# Fitting an antibody to a mixed surface on PqqD

The site in question on PqqD, a pyrroloquinoline quinone biosynthesis protein from Acetobacter, mixes greasy side chains with acids, bases and exposed backbone. An antibody Fv has to cover the nonpolar parts while finding partners for the polar groups it takes away from water. Every structure and binding outcome here is computed, and none is measured.

The target sequence: MTEHTPSPAETEKALSGTAVTAPDNDLAGADASPKTPDAASFPESTVLKFRRGTRLQYDRVREQWFIQAPERAFFADPVAAEILQLVNGKRSLTALIDTLAAKFSAPRETIAQDVLRMTRDLADKQVLQAV

The starting Fv: VH: QVQLQESGGGLVNLGGSMTLSCVASGFNFSNSYLSWVRQTPEKTLELVAAIFGNGRYKYYPDTLKGRVTISRDNAKKTLYLQMSSLNFEDTALYYCARSVASDDPIDYWGQGTTVTVSS VL: DIELTQSPPSLPVSLGDQVSISCRSSQSIEDIDGNNNLHWYLQKPGQSPKLVIYKVSNRASGVPDRFSGSGSGTDFTLKISRVAAEDLGLYFCSQRYFSRLTFGSGTKLEIK

Predicted complex (target, then binder):
Amino acid sequence: MTEHTPSPAETEKALSGTAVTAPDNDLAGADASPKTPDAASFPESTVLKFRRGTRLQYDRVREQWFIQAPERAFFADPVAAEILQLVNGKRSLTALIDTLAAKFSAPRETIAQDVLRMTRDLADKQVLQAV
Amino acid sequence: QVQLQESGGGLVNLGGSMTLSCVASGFNFSNSYLSWVRQTPEKTLELVAAIFGNGRYKYYPDTLKGRVTISRDNAKKTLYLQMSSLNFEDTALYYCARSVASDDPIDYWGQGTTVTVSS
Amino acid sequence: DIELTQSPPSLPVSLGDQVSISCRSSQSIEDIDGNNNLHWYLQKPGQSPKLVIYKVSNRASGVPDRFSGSGSGTDFTLKISRVAAEDLGLYFCSQRYFSRLTFGSGTKLEIK
């Protein structure tokens, strides 16, 4: 019985419509909308984990991070991979954001917006779930 | 074959500015973590700057903030370093360096380009 | 910043010796998952640094098994069980905790 491994074409197709880079600087334009980011996002006290059968992997041939789920795969850019490597089902989003803020020369508020948007999006895509 | 080739070094005046370049090949440039590390004449190694694949997140040591800029051109597969207000302590061999992730070791170093600050 | 202090600064040896190089950090470098991102590099004369050991104890590709690493928290050690001529040069430890990449002061491994 041959094992199913997605071909490069299948992986690229599945990922092209869902690949999300870390949110860009024009969040201020999106944030000008009437609704607030916090109304659509997790509280920072939230603890997230990968859904069953879903994991972050590195493709050494393509030198590309991806999220492997049971029926599909998603590309993760390097910043998304940094965020996802801190998701362990035990630490809060507060701790995760504080870790990234200590890591990068960017304001904590910018990092928080990036993290909260990405984790909400990945929860909607059935990649992450609240503990 | 991973290749990193630095250029732009040489003799620069105290208080002046410099721009270094690093041309890369043989790896997925846009998805790599890239940095500049310098080695002083005393052989001390220190991080100068780091940049992530999308360019949104960068890192500068506190001692260099305000006079250092790291940037990248993904189309040319080129990493840049700009420094201003150069002092004698900036005399060093400047390496371009690659890592897979931000917490990973540097797995490739270039050959380096020498900057000498003189009065 | 986290300081890494290496000892000894110079280590004269005969080929075939077993040697140890110490790297001590000014504070614990365990990350929030309990891992230590402590690495060792060798710089041979006239060359760029090359990775020898990563994450305390893992040998880089092509590094012979006479190299080993150990330690946790603040104290780390690189051992070479039988020094060969190609092992001579300048050894650096490095760490990266919250993007604060720092390097040790260096240990020169050289013939007596």

Numbering runs sequentially along each chain, without a standard antibody scheme. Binder residues carry VH or VL, and unprefixed residues belong to the target. Each design is made from, and compared with, the best so far, which we call the template.

## The heavy-chain loops and their light-chain neighbours

Does VH Y57K weaken or strengthen predicted binding? It weakens it sharply. In the template, this CDR-H2 tyrosine rests against V79 and F104 and hydrogen-bonds to D114. The lysine design yields no reliable pose. Lysine could in principle pair with D114, but probably cannot replace the ring's broad nonpolar face.

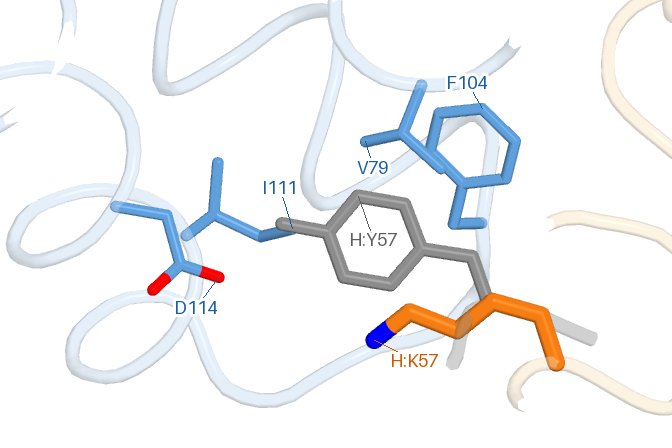
VH Y57K near target V79, F104, I111 and D114, with the old side chain gray, the new one orange and target residues blue. Only one of the repeated predictions is pictured each time, with dashes for its possible hydrogen bonds; some don't hold up in repeat predictions, and the text doesn't count them.

Is VH S102Q a better binder than the template? No, it is predicted to bind worse. The CDR-H3 serine hydrogen-bonds to E82 and K103, whereas glutamine only leans on K103. The pose moves, and despite new contacts elsewhere, VH K58 and VH Y60 lose their backbone bonds to S105. The longer side chain seems to overshoot its polar partners.

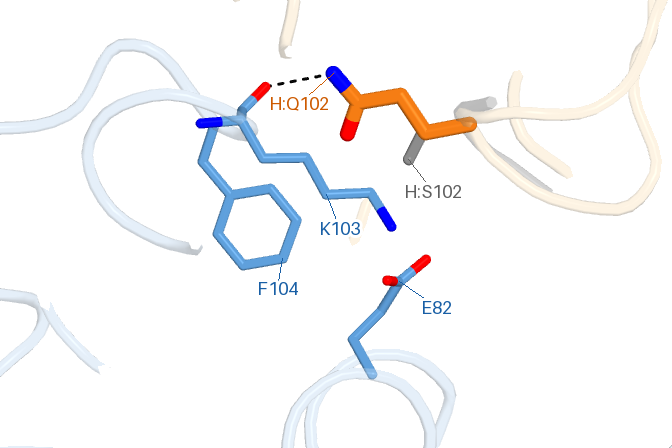
VH S102Q near target E82, K103 and F104, with the old binder laid onto the new pose.

What does VH N31D + VL S99T do to binding? Predicted binding suffers badly. Originally, VH N31 hydrogen-bonds to Q64 and the backbone of E63, while VL S99 bonds to the backbone of K103. The new design cannot be placed with confidence. Aspartate removes a donor and brings negative charge near E63, but the threonine may also contribute.

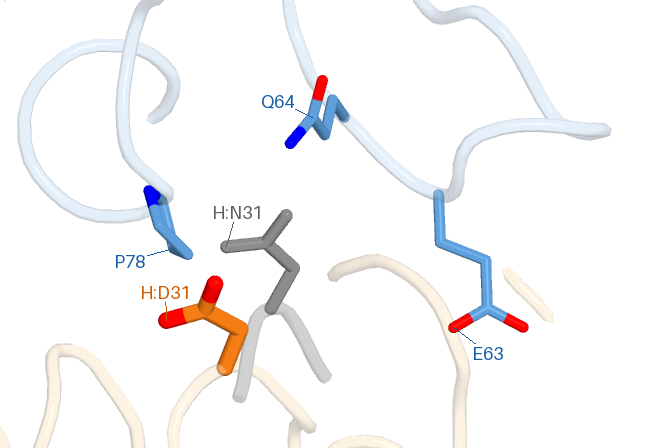
VH N31D beside target E63, Q64 and P78.

Does VH Y57N loosen or tighten the modelled complex? It loosens it greatly. Again no dependable pose emerges. Asparagine can form hydrogen bonds, but is probably too short and polar to cover V79 and F104 while reaching D114.

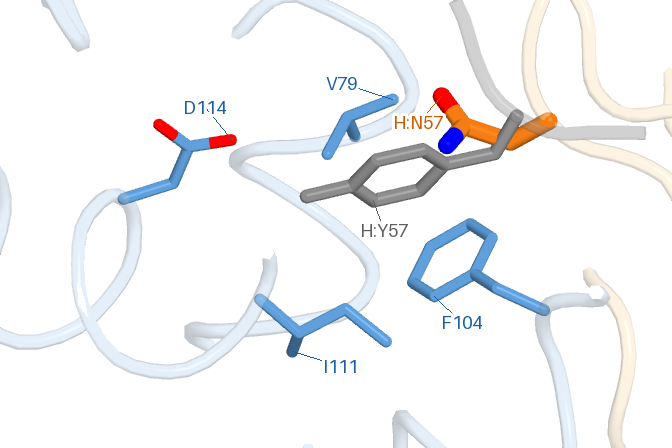
VH Y57N among target V79, F104, I111 and D114.

Would you expect VH V100I + VL I32V to beat the template? Its predicted binding is about equal. The larger VH I100 keeps Y58 and adds W65, while the smaller VL V32 keeps T99 and lets go of R91. The changes may cancel, or both may matter little. The starting Fv remains the template.

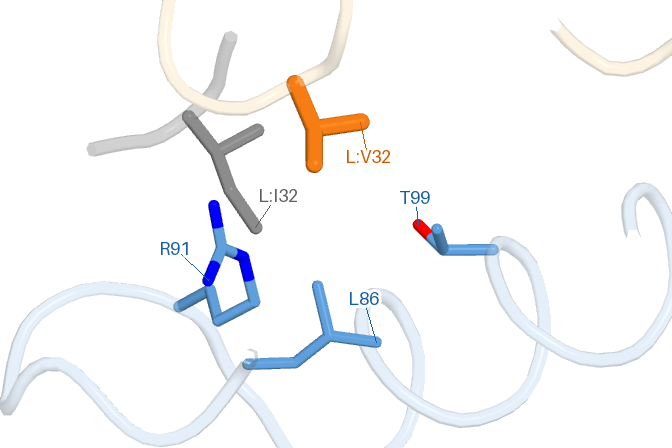
VL I32V near target L86, R91 and T99.

## Around the helix at P78

How does VH A101L affect binding? Predicted binding improves. Alanine only grazes E82 and Q85, but leucine settles against W65, P78, A81 and E82, and VH Y57 gains contact with A106. Leucine likely fills a largely nonpolar hollow between strand and helix. This design becomes the template.

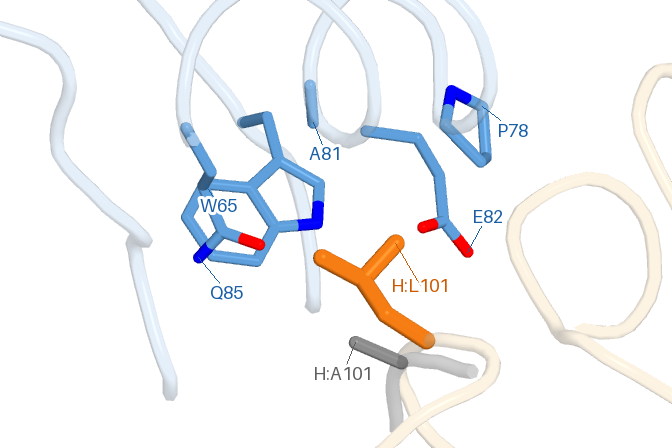
VH A101L among target W65, P78, A81, E82 and Q85.

Does VH G53S + VL F98N weaken or strengthen binding? The prediction is that it strengthens it. In the current template, the glycine hardly reaches V79 and the phenylalanine only brushes A102. Now VH S53 meets P78, VL N98 sits against A102, and the pose adjusts, with VH N54 touching V79. The fit looks closer, though neither substitution can be credited alone. Both join the template.

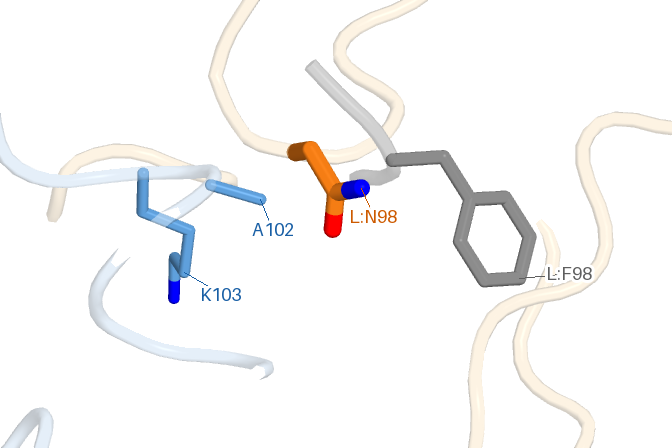
VL F98N beside target A102 and K103.

Is VH S53V an improvement on this template? No, modelled binding is far worse. Valine touches P78 just as serine does. VH F52 gains contact with P78, and VH Y57 loses V79. A branched side chain may crowd the loop, but these modest changes do not readily explain so large a drop.

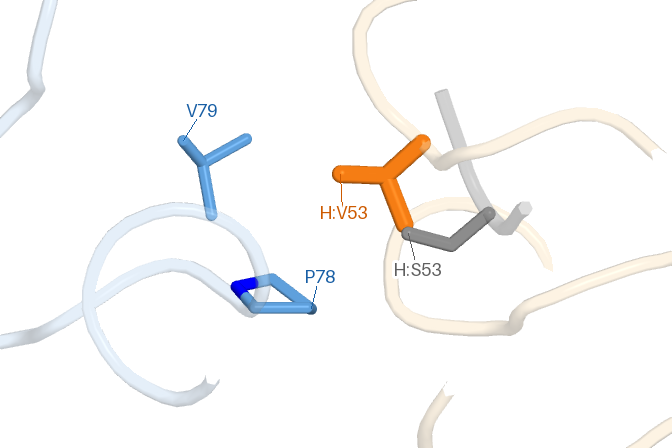
VH S53V next to target P78 and V79.

What is the effect of VH L101W? It is strongly unfavourable for predicted binding. Tryptophan keeps W65 and E82 and reaches Q85, but gives up P78 and A81. The pose shifts, and VH N28 loses its bond to the backbone of R62. If alanine underfills this hollow, tryptophan appears too bulky to enter it.

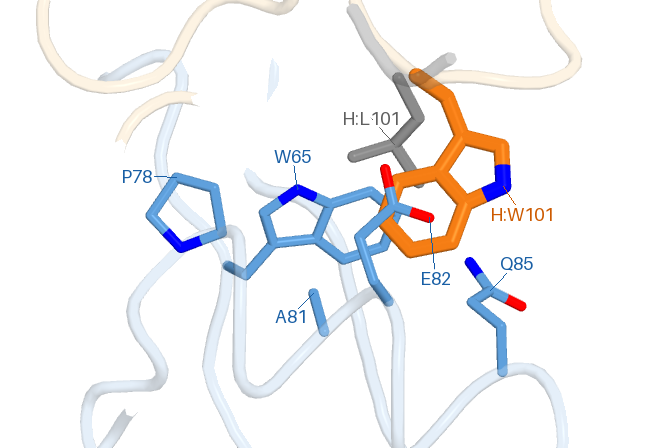
VH L101W among target W65, P78, A81, E82 and Q85.

## CDR-H1 at the E63 turn, CDR-H2 beside F104

Does VH N31T lower or raise predicted affinity? It lowers it. Threonine retains the contact with P78 and the bond to the backbone of E63, but drops the bond to Q64. Asparagine's amide can apparently serve both polar partners, where a shorter hydroxyl serves one.

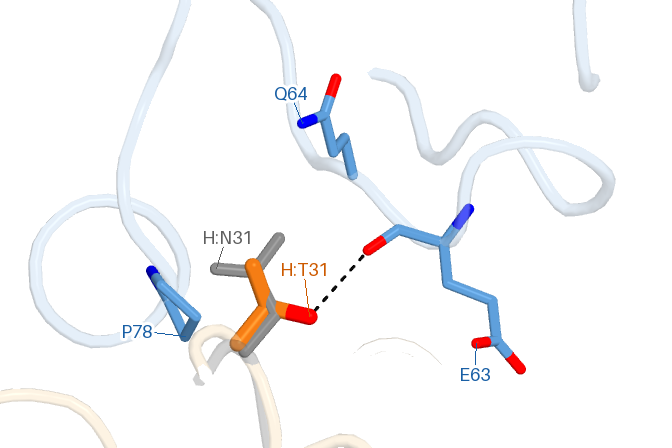
VH N31T beside target E63, Q64 and P78.

Does VH N28D + VH Y57V outperform the template? No, it is expected to bind much worse. Aspartate loses the asparagine side chain's bonds to the backbone of R62 and E63. Valine makes no lasting target contact, where tyrosine touches V79, F104, A106 and I111 and bonds to D114. As the pose moves, VH N31 also loses its bond to E63, and VH N54 leaves V79. Either substitution could be costly.

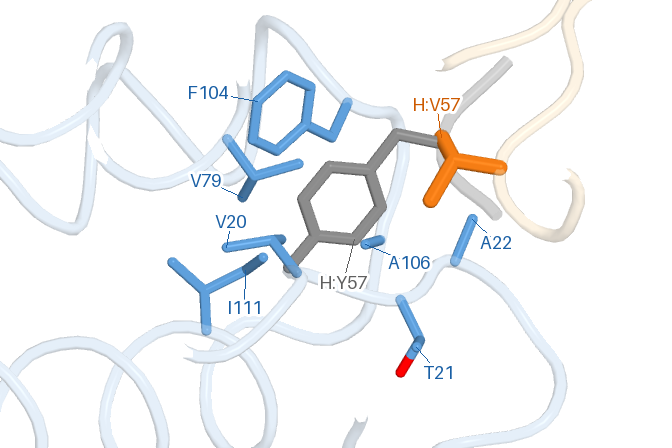
VH Y57V with target V20, T21, A22, V79, F104, A106 and I111.

How does binding respond to VH N28D alone? It falls steeply in the prediction. The same side-chain bonds vanish, leaving only a bond from the residue's own backbone to E63. VH N31 loses its bond to E63, and VH Y57 slips off V79. Aspartate cannot donate to backbone carbonyls, and E63 probably repels it. This substitution suffices for a large loss, so valine's share in the previous design remains unknown.

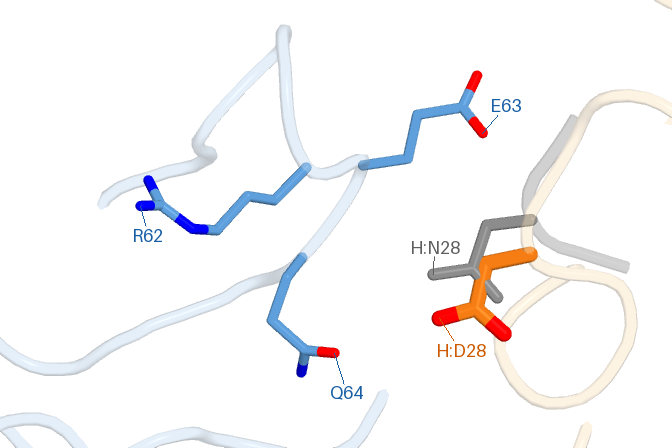
VH N28D beside target R62, E63 and Q64.

Does VH Y57M + VH K58L weaken or strengthen the interaction? Computed binding weakens. Methionine keeps V79 and F104 but loses A106, I111 and the D114 bond. Leucine preserves the backbone pairing with S105, though a second bond to that residue disappears. The pose shifts, adding hydrogen bonds to K103 and N88 while VL I32 leaves R91. Methionine may partly stand in for the ring, but the two effects cannot be separated.

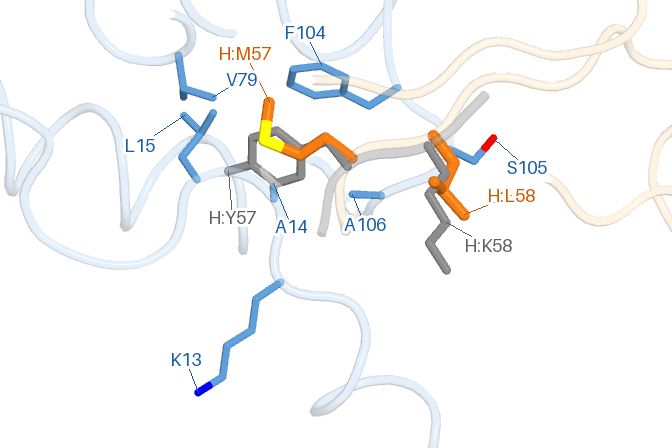
VH Y57M + VH K58L with target K13, A14, L15, V79, F104, S105 and A106.

Is VH F52H a better binder than the template? Yes, it is predicted to bind better. Phenylalanine lies against V79 and F104. Histidine keeps both, adds P78 and E82, and hydrogen-bonds to E82, while VH Y33 and VH S102 also close onto F104. A polar ring seems to suit this border between greasy and acidic surface. The design becomes the template.

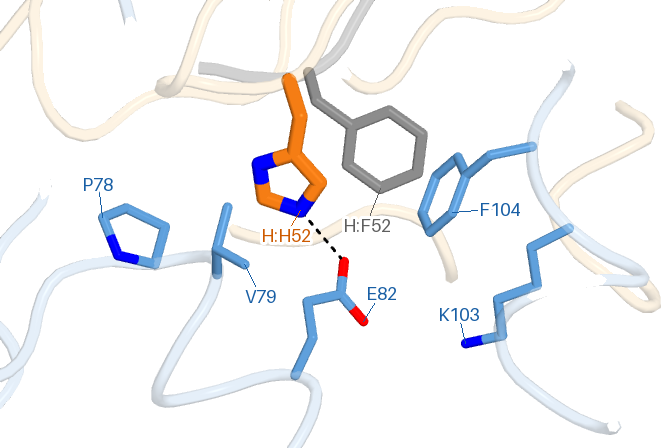
VH F52H among target P78, V79, E82, K103 and F104.

What does VH K58N do to affinity? Predicted affinity is essentially unaltered. The backbone pairing with S105 persists, and another backbone bond to S105 appears. Since the main chain makes these contacts, the side chain may matter little. The template keeps its lysine.

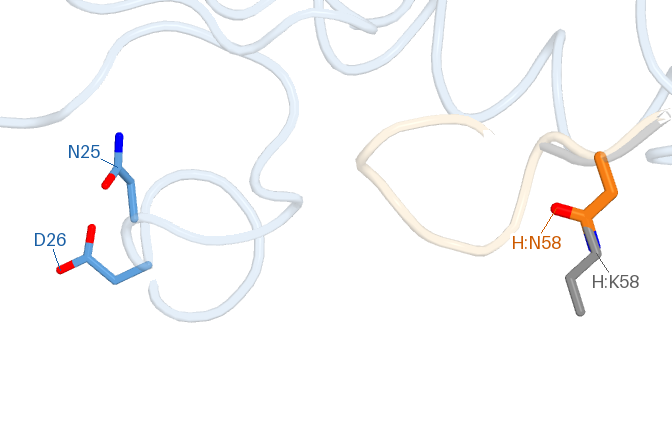
VH K58N with target N25 and D26.

## The whole interface

The best design carries VH F52H + VH G53S + VH A101L + VL F98N. It is predicted to bind far better than the starting Fv, and its interface is modelled with confidence.

Its sequence: VH: QVQLQESGGGLVNLGGSMTLSCVASGFNFSNSYLSWVRQTPEKTLELVAAIHSNGRYKYYPDTLKGRVTISRDNAKKTLYLQMSSLNFEDTALYYCARSVLSDDPIDYWGQGTTVTVSS VL: DIELTQSPPSLPVSLGDQVSISCRSSQSIEDIDGNNNLHWYLQKPGQSPKLVIYKVSNRASGVPDRFSGSGSGTDFTLKISRVAAEDLGLYFCSQRYNSRLTFGSGTKLEIK

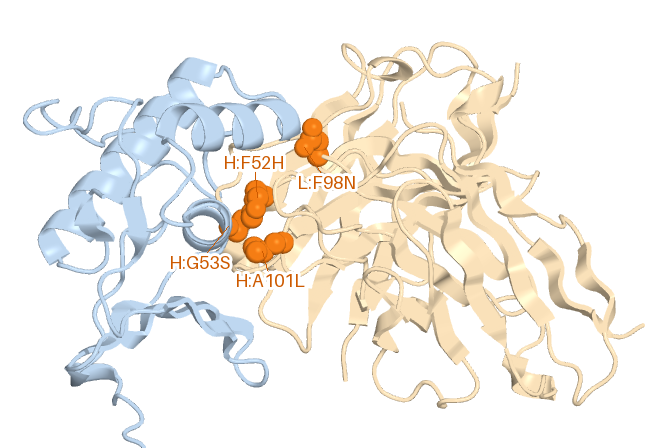
The final complex, with the target pale blue, the binder pale orange and side chains that differ from the start shown as orange spheres.

## What this target wants

The predictions favor rings with a polar group over V79 and F104: tyrosine at VH 57, reaching D114, and histidine at VH 52, reaching E82. The hollow by W65, P78 and A81 prefers a medium-sized hydrophobe, leucine, at VH 101. Small serines suit VH 102 and VH 53, the latter introduced together with VL N98.

At the R62–Q64 turn, the models favor neutral amide donors at VH 28 and VH 31. They also retain the backbone pairing of VH 58 with S105, and salt bridges from VH R56 to D114, VH R98 to E63, VH D103 to K103 and VL D33 to R91, though these bridges are not tested directly.

The predictions argue against placing acids beside E63, removing the VH 57 ring, or adding bulk beyond serine at VH 53 and VH 102 and beyond leucine at VH 101.